# Side-chain edits at a modelled nanobody interface

The target was a protein adenylyltransferase from Methanocorpusculum sp., possibly a single domain of it: MRDHVLSLLAEHIQEIRTRFGIDTLQLFGSVSRGEDTPLSDIDLLYTFQPGALSLEHVAGLEDYLEDLFERRVDLVSRKWINPYFRDTVLREAISV

The starting binder was a 112-residue nanobody: EVQLVESGGGLVQAGGSLRLSCVASGIGARINNMAWYRQPPGNERDWVATILLSRTGYADSVKGRFTVSRDNAKNTLYLQMNSLEPEDTATYYCWDSYRLIWGQGTLVTVSS

The site comprised target strands bearing Asp43 and Asp74 to Ser77, a loop around Trp80, and helices bearing Leu55, Glu62, Phe85 and Glu92. Residues are numbered sequentially along each chain, without an antibody numbering scheme. All structures and binding effects described here were computed rather than measured. Each variant was made from, and compared with, the best design so far, called the reference.

## 1. Variant R55D

The binder's Arg55, in CDR2, formed a salt bridge with target Glu92, packed on Phe85 and lay near the like-charged Arg33. R55D produced much looser predicted binding than the reference. No reliable pose emerged, probably because aspartate replaced attraction to Glu92 with repulsion.

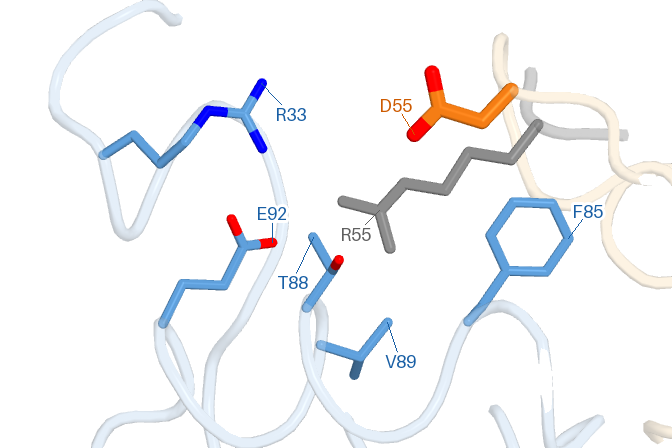
R55D beside target Arg33, Phe85 and Glu92, with the old side chain gray, the new one orange and target residues blue. Throughout, dashed lines are the polar contacts of just the one model drawn; a bond that most other predictions lack is treated as absent in the text.

## 2. Variant G57S

Gly57, in CDR2, only grazed the target's Tyr84 and Phe85. Predicted affinity after G57S was greatly reduced, and the binder's placement became uncertain. Such sparse contacts explained little, although the position may leave no room for a side chain.

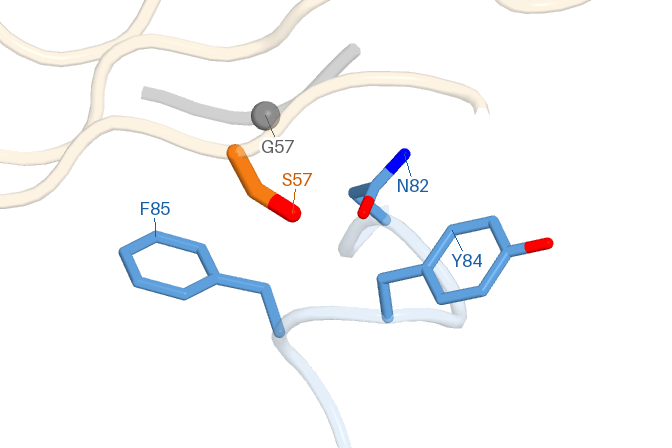
G57S beside target Asn82, Tyr84 and Phe85.

## 3. Variant Y98E

Tyr98, in CDR3, packed against target Val58. Following Y98E, predicted binding was enhanced, and the variant became the reference. Glutamate hydrogen-bonded to the target's Tyr46 and Ser77 backbone and packed on Val76 and Ser77. These polar contacts apparently outweighed two losses, the bond from binder Asn32 to Asp74 and the packing of binder Leu52 on Ile81.

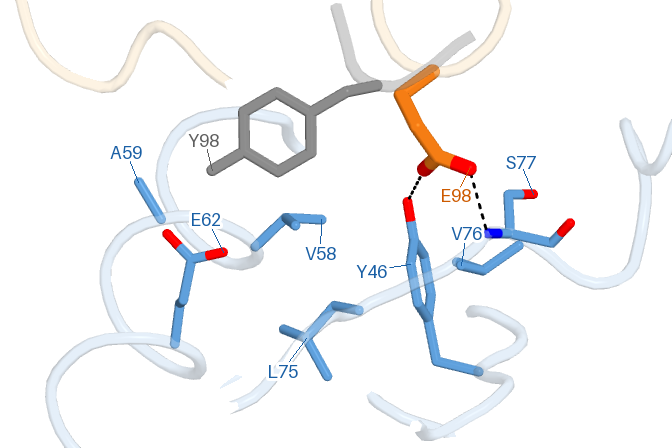
Y98E among target Tyr46, Val58, Val76 and Ser77.

## 4. Variant L100I

Leu100, in CDR3, rested on target Trp80. The L100I variant was predicted to bind better and became the new reference. Isoleucine kept that contact, while binder Ile27 gained packing on target Leu55. Branching closer to the backbone may have subtly reseated the loops.

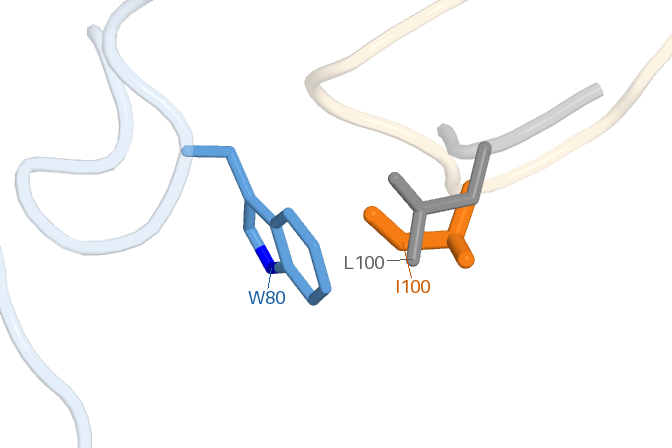
L100I beside target Trp80.

## 5. Variant N32D

Asn32, in CDR1, now hydrogen-bonded to the backbone of target Leu75. N32D gave far looser modelled binding. Aspartate formed a salt bridge with target Arg72 but sat close to Asp74, where repulsion probably cost more. Binder Ile27, Asn33 and Leu53 also each lost a contact.

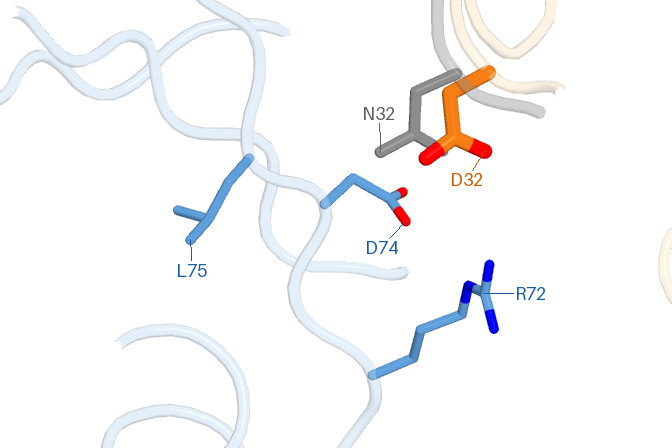
N32D near target Arg72, Asp74 and Leu75.

## 6. Variant L53F

The binder's Leu53, in CDR2, nestled among target Phe28, Asp43, Asp74 and Val76. Computed affinity after L53F fell sharply, and no dependable pose was found. The rigid aromatic ring was probably too bulky for a space that accommodated leucine.

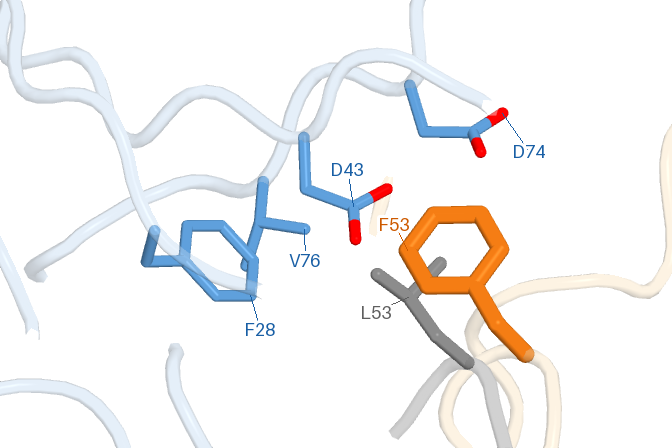
L53F among target Phe28, Asp43, Asp74 and Val76.

## 7. Variant L53N, R55P, Y58F

Three CDR2 residues changed together: Leu53 in that same space, Arg55 against target Phe85, Val89 and Glu92, and Tyr58, which brushed target Tyr84. Following these edits, predicted binding was greatly reduced, with no settled pose. Lost nonpolar packing, the missing salt bridge and proline's backbone constraint were all plausible causes, but could not be separated.

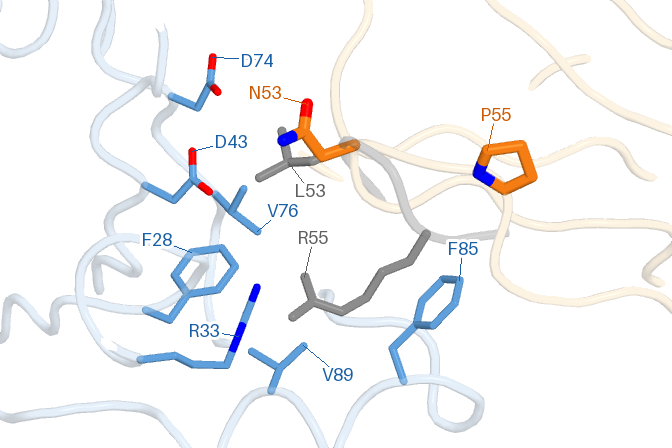
R55P and L53N laid onto the reference pose, near target Phe28, Asp74, Val76 and Phe85.

## 8. Variant G28S, N32Y, E98Y

In the binder, Gly28 of CDR1 had no steady contact, Asn32 bonded to the target's Leu75 backbone, and Glu98 to Tyr46 and Ser77. The variant combining G28S, N32Y and E98Y was predicted to bind worse.

Ser28 found no consistent partner, Tyr32 bonded to target Glu62 and packed on Asp74, and Tyr98 lay on target Leu55 and Val58. Losing the glutamate's hydrogen bonds probably contributed, since tyrosine had already fared less well there, though no edit was isolated.

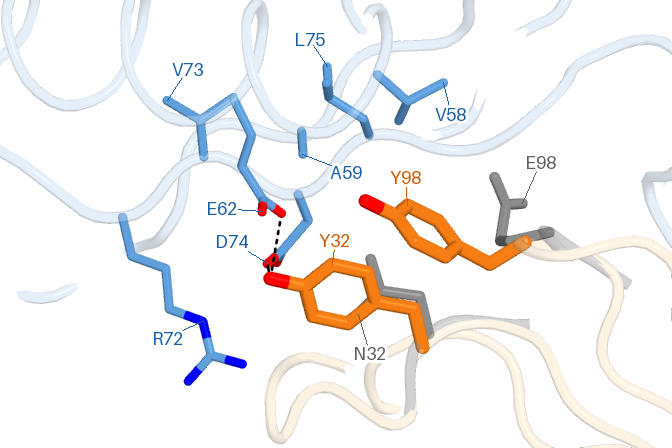
E98Y and N32Y near target Val58, Glu62, Asp74 and Leu75.

## 9. Variant E98L

Glu98 of the binder both bonded to target Tyr46 and Ser77 and packed on Val76. E98L led to looser predicted binding. Leucine packed on the target's Tyr46, Val58 and Leu75, and several contacts shifted elsewhere. Nonpolar packing seemed a poor substitute for the hydrogen bonds.

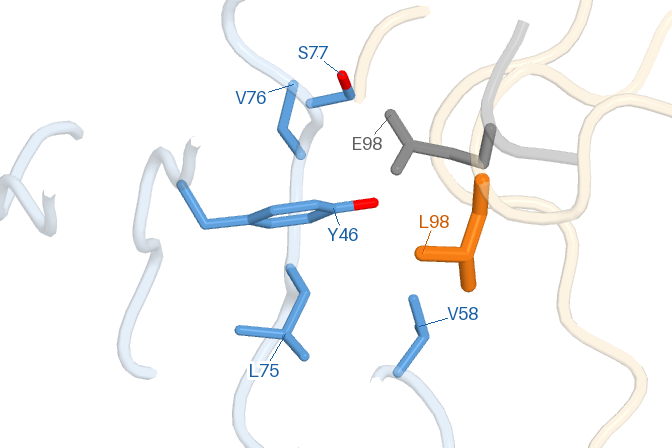
E98L among target Tyr46, Val58, Leu75 and Ser77.

## 10. Variant R30W, N33F, E98W

In CDR1, Arg30 formed salt bridges with target Glu62 and Glu66, and Asn33 bonded to the Trp80 backbone, while Glu98 in CDR3 engaged Tyr46 and Ser77. Expected affinity after R30W, N33F and E98W was much reduced, and the complex could not be modelled reliably. Exchanging three polar partners for large aromatics probably both removed bonds and crowded the interface, with each edit's share unknown.

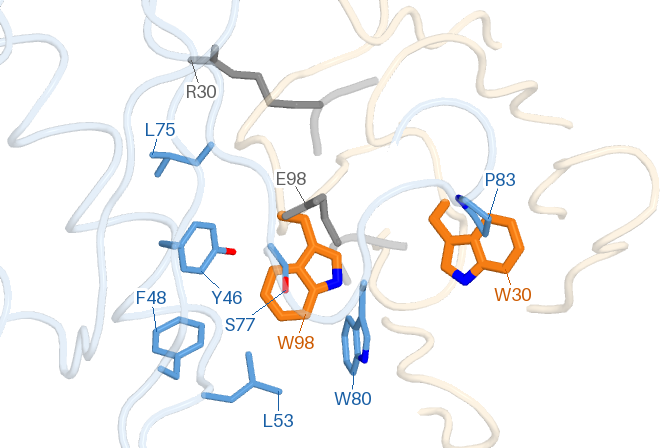
E98W and R30W, shown with target Tyr46, Leu75, Ser77 and Trp80.

## 11. Variant R55Y

Binder Arg55 lay across target Phe85 and Val89 and paired with Glu92. Following R55Y, modelled binding was reduced. Tyrosine kept the packing and hydrogen-bonded to target Arg33 and Glu92, while binder Asn32 lost its backbone bond. Together with R55D, this suggested a preference for positive charge, with a neutral ring tolerated better than an acid.

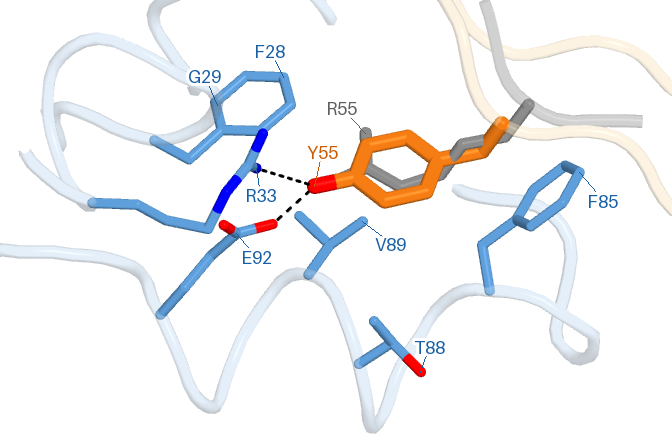
R55Y near target Arg33, Phe85, Val89 and Glu92.

## 12. Variant N32Q

The binder's Asn32 reached the backbone of target Leu75. The N32Q variant was predicted to bind worse. Glutamine bonded to target Asp74 instead, and binder Ile27 and Asn33 lost their contacts with Leu55 and Trp80. The extra methylene may have displaced CDR1, pointing to a preference for a short, neutral side chain.

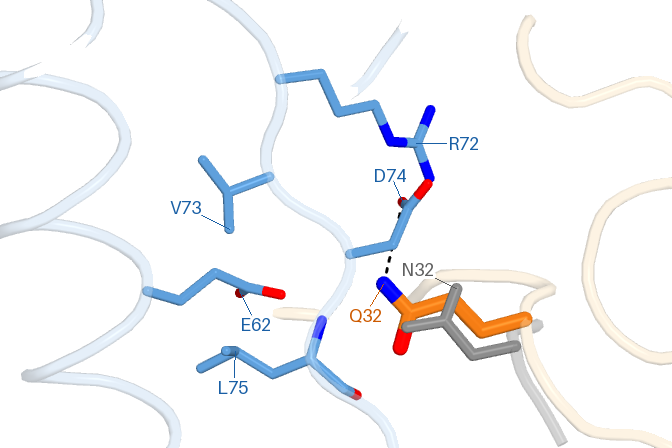
N32Q near target Arg72, Asp74 and Leu75.

## 13. Variant G28S, T50L, T56L

Binder Gly28 lacked a steady partner, while in CDR2 Thr50 packed on target Asn82 and Phe85, and Thr56 skimmed Tyr84 and Phe85. Together, G28S, T50L and T56L produced tighter predicted binding, and all three passed into the reference.

Ser28 now hydrogen-bonded to the backbone of target Leu55, Leu50 added Tyr84 to its packing, and Leu56 only brushed Phe85. Binder Asn32 and Asn33 lost their backbone bonds, so these were apparently dispensable. Fuller coverage of the aromatic patch and the serine's bond may both have helped, but no edit could be credited alone.

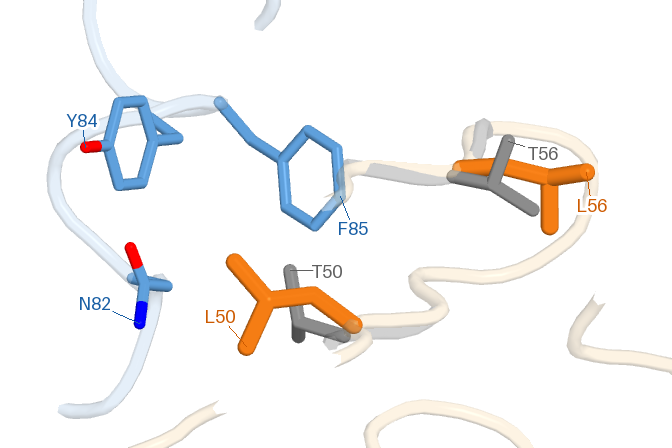
T50L and T56L beside target Asn82, Tyr84 and Phe85.

## 14. Variant L52G

Leu52, in CDR2, packed between target Val76 and Phe85. Predicted affinity after L52G was greatly reduced, with no trustworthy pose. Removing the side chain probably left a hydrophobic cavity and made the loop more flexible.

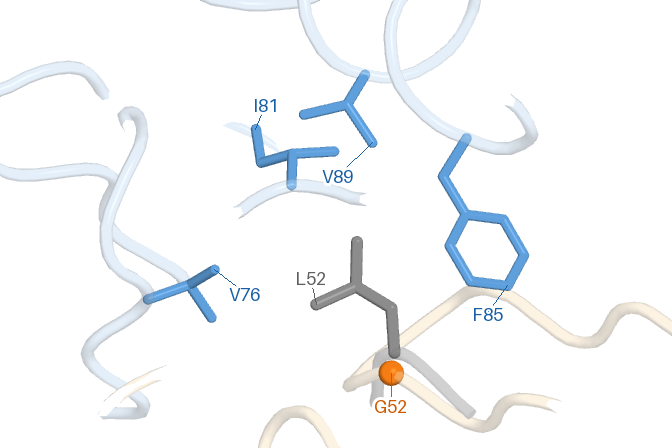
L52G laid onto the reference pose, near target Val76, Ile81 and Phe85.

## 15. Variant I51A

Ile51, in CDR2, made only marginal contact with target Phe85. Following I51A, computed binding was much reduced and the pose was uncertain. Direct contacts did not account for this. Isoleucine here commonly packs into a nanobody's core, so it may have supported the loop from behind.

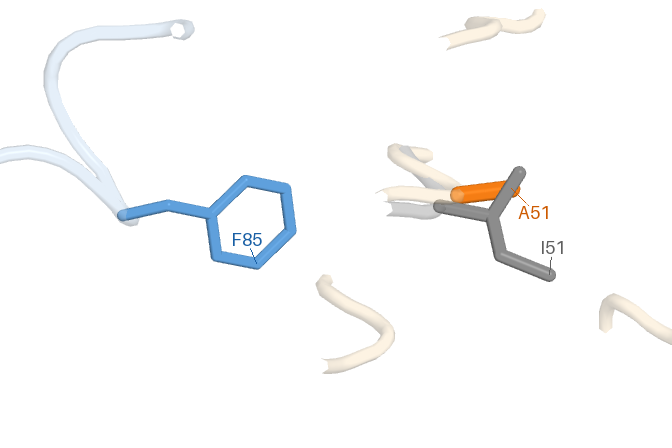
I51A laid onto the reference pose, beside target Phe85.

## 16. Variant S97T

Ser97, in CDR3, lightly touched target Trp80. The S97T variant was predicted to bind far worse. Threonine grazed target Ser77 and Trp80, and binder Ile27 lost its packing on Glu56. These small changes left so large an effect unexplained.

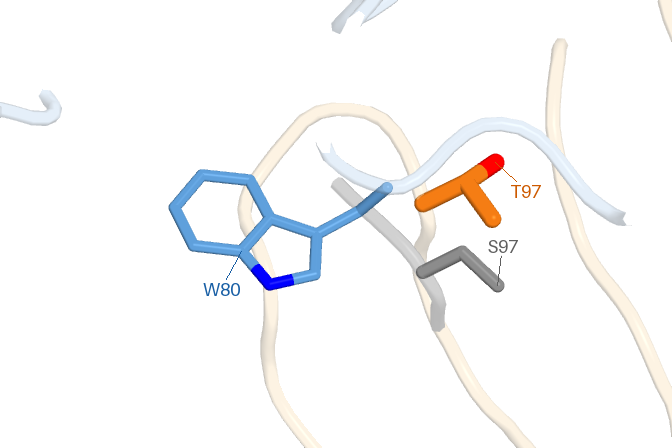
S97T beside target Trp80.

## The resulting design

The best design, variant 13, carried G28S, T50L, T56L, Y98E and L100I. It had a confidently modelled interface and was predicted to bind far better than the starting nanobody.

Its sequence was: EVQLVESGGGLVQAGGSLRLSCVASGISARINNMAWYRQPPGNERDWVALILLSRLGYADSVKGRFTVSRDNAKNTLYLQMNSLEPEDTATYYCWDSERIIWGQGTLVTVSS

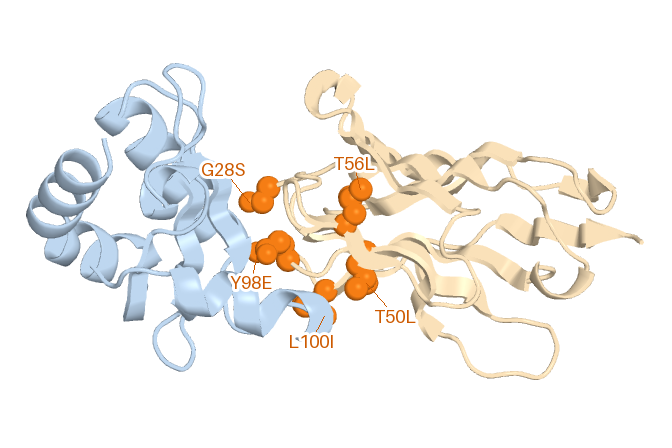
The final complex, with the target pale blue, the binder pale orange and side chains differing from the start as orange spheres.

## What the predictions favored

The predictions favored an aliphatic CDR2 surface, with Leu50 and Leu52 covering the target's Tyr84, Phe85 and Val76, and Leu53 fitted between Phe28 and Asp74. Beside these, binder Arg55 supplied a positive charge for target Glu92. In CDR3, position 98 did best with glutamate accepting hydrogen bonds from target Tyr46 and Ser77, and isoleucine was preferred to leucine at position 100, against Trp80. In CDR1, Ile27, Ser28 and Arg30 met the target helix from Leu55 to Glu62 with packing, a backbone bond and a salt bridge, although none was tested alone.

The predictions argued against acids at binder positions 32 and 55, a longer side chain at 32, an aromatic ring at 53, and tyrosine or leucine at 98. They also disfavored trimming Ile51 or Leu52 and enlarging Gly57 or Ser97, showing that even residues with little direct contact could be sensitive to size.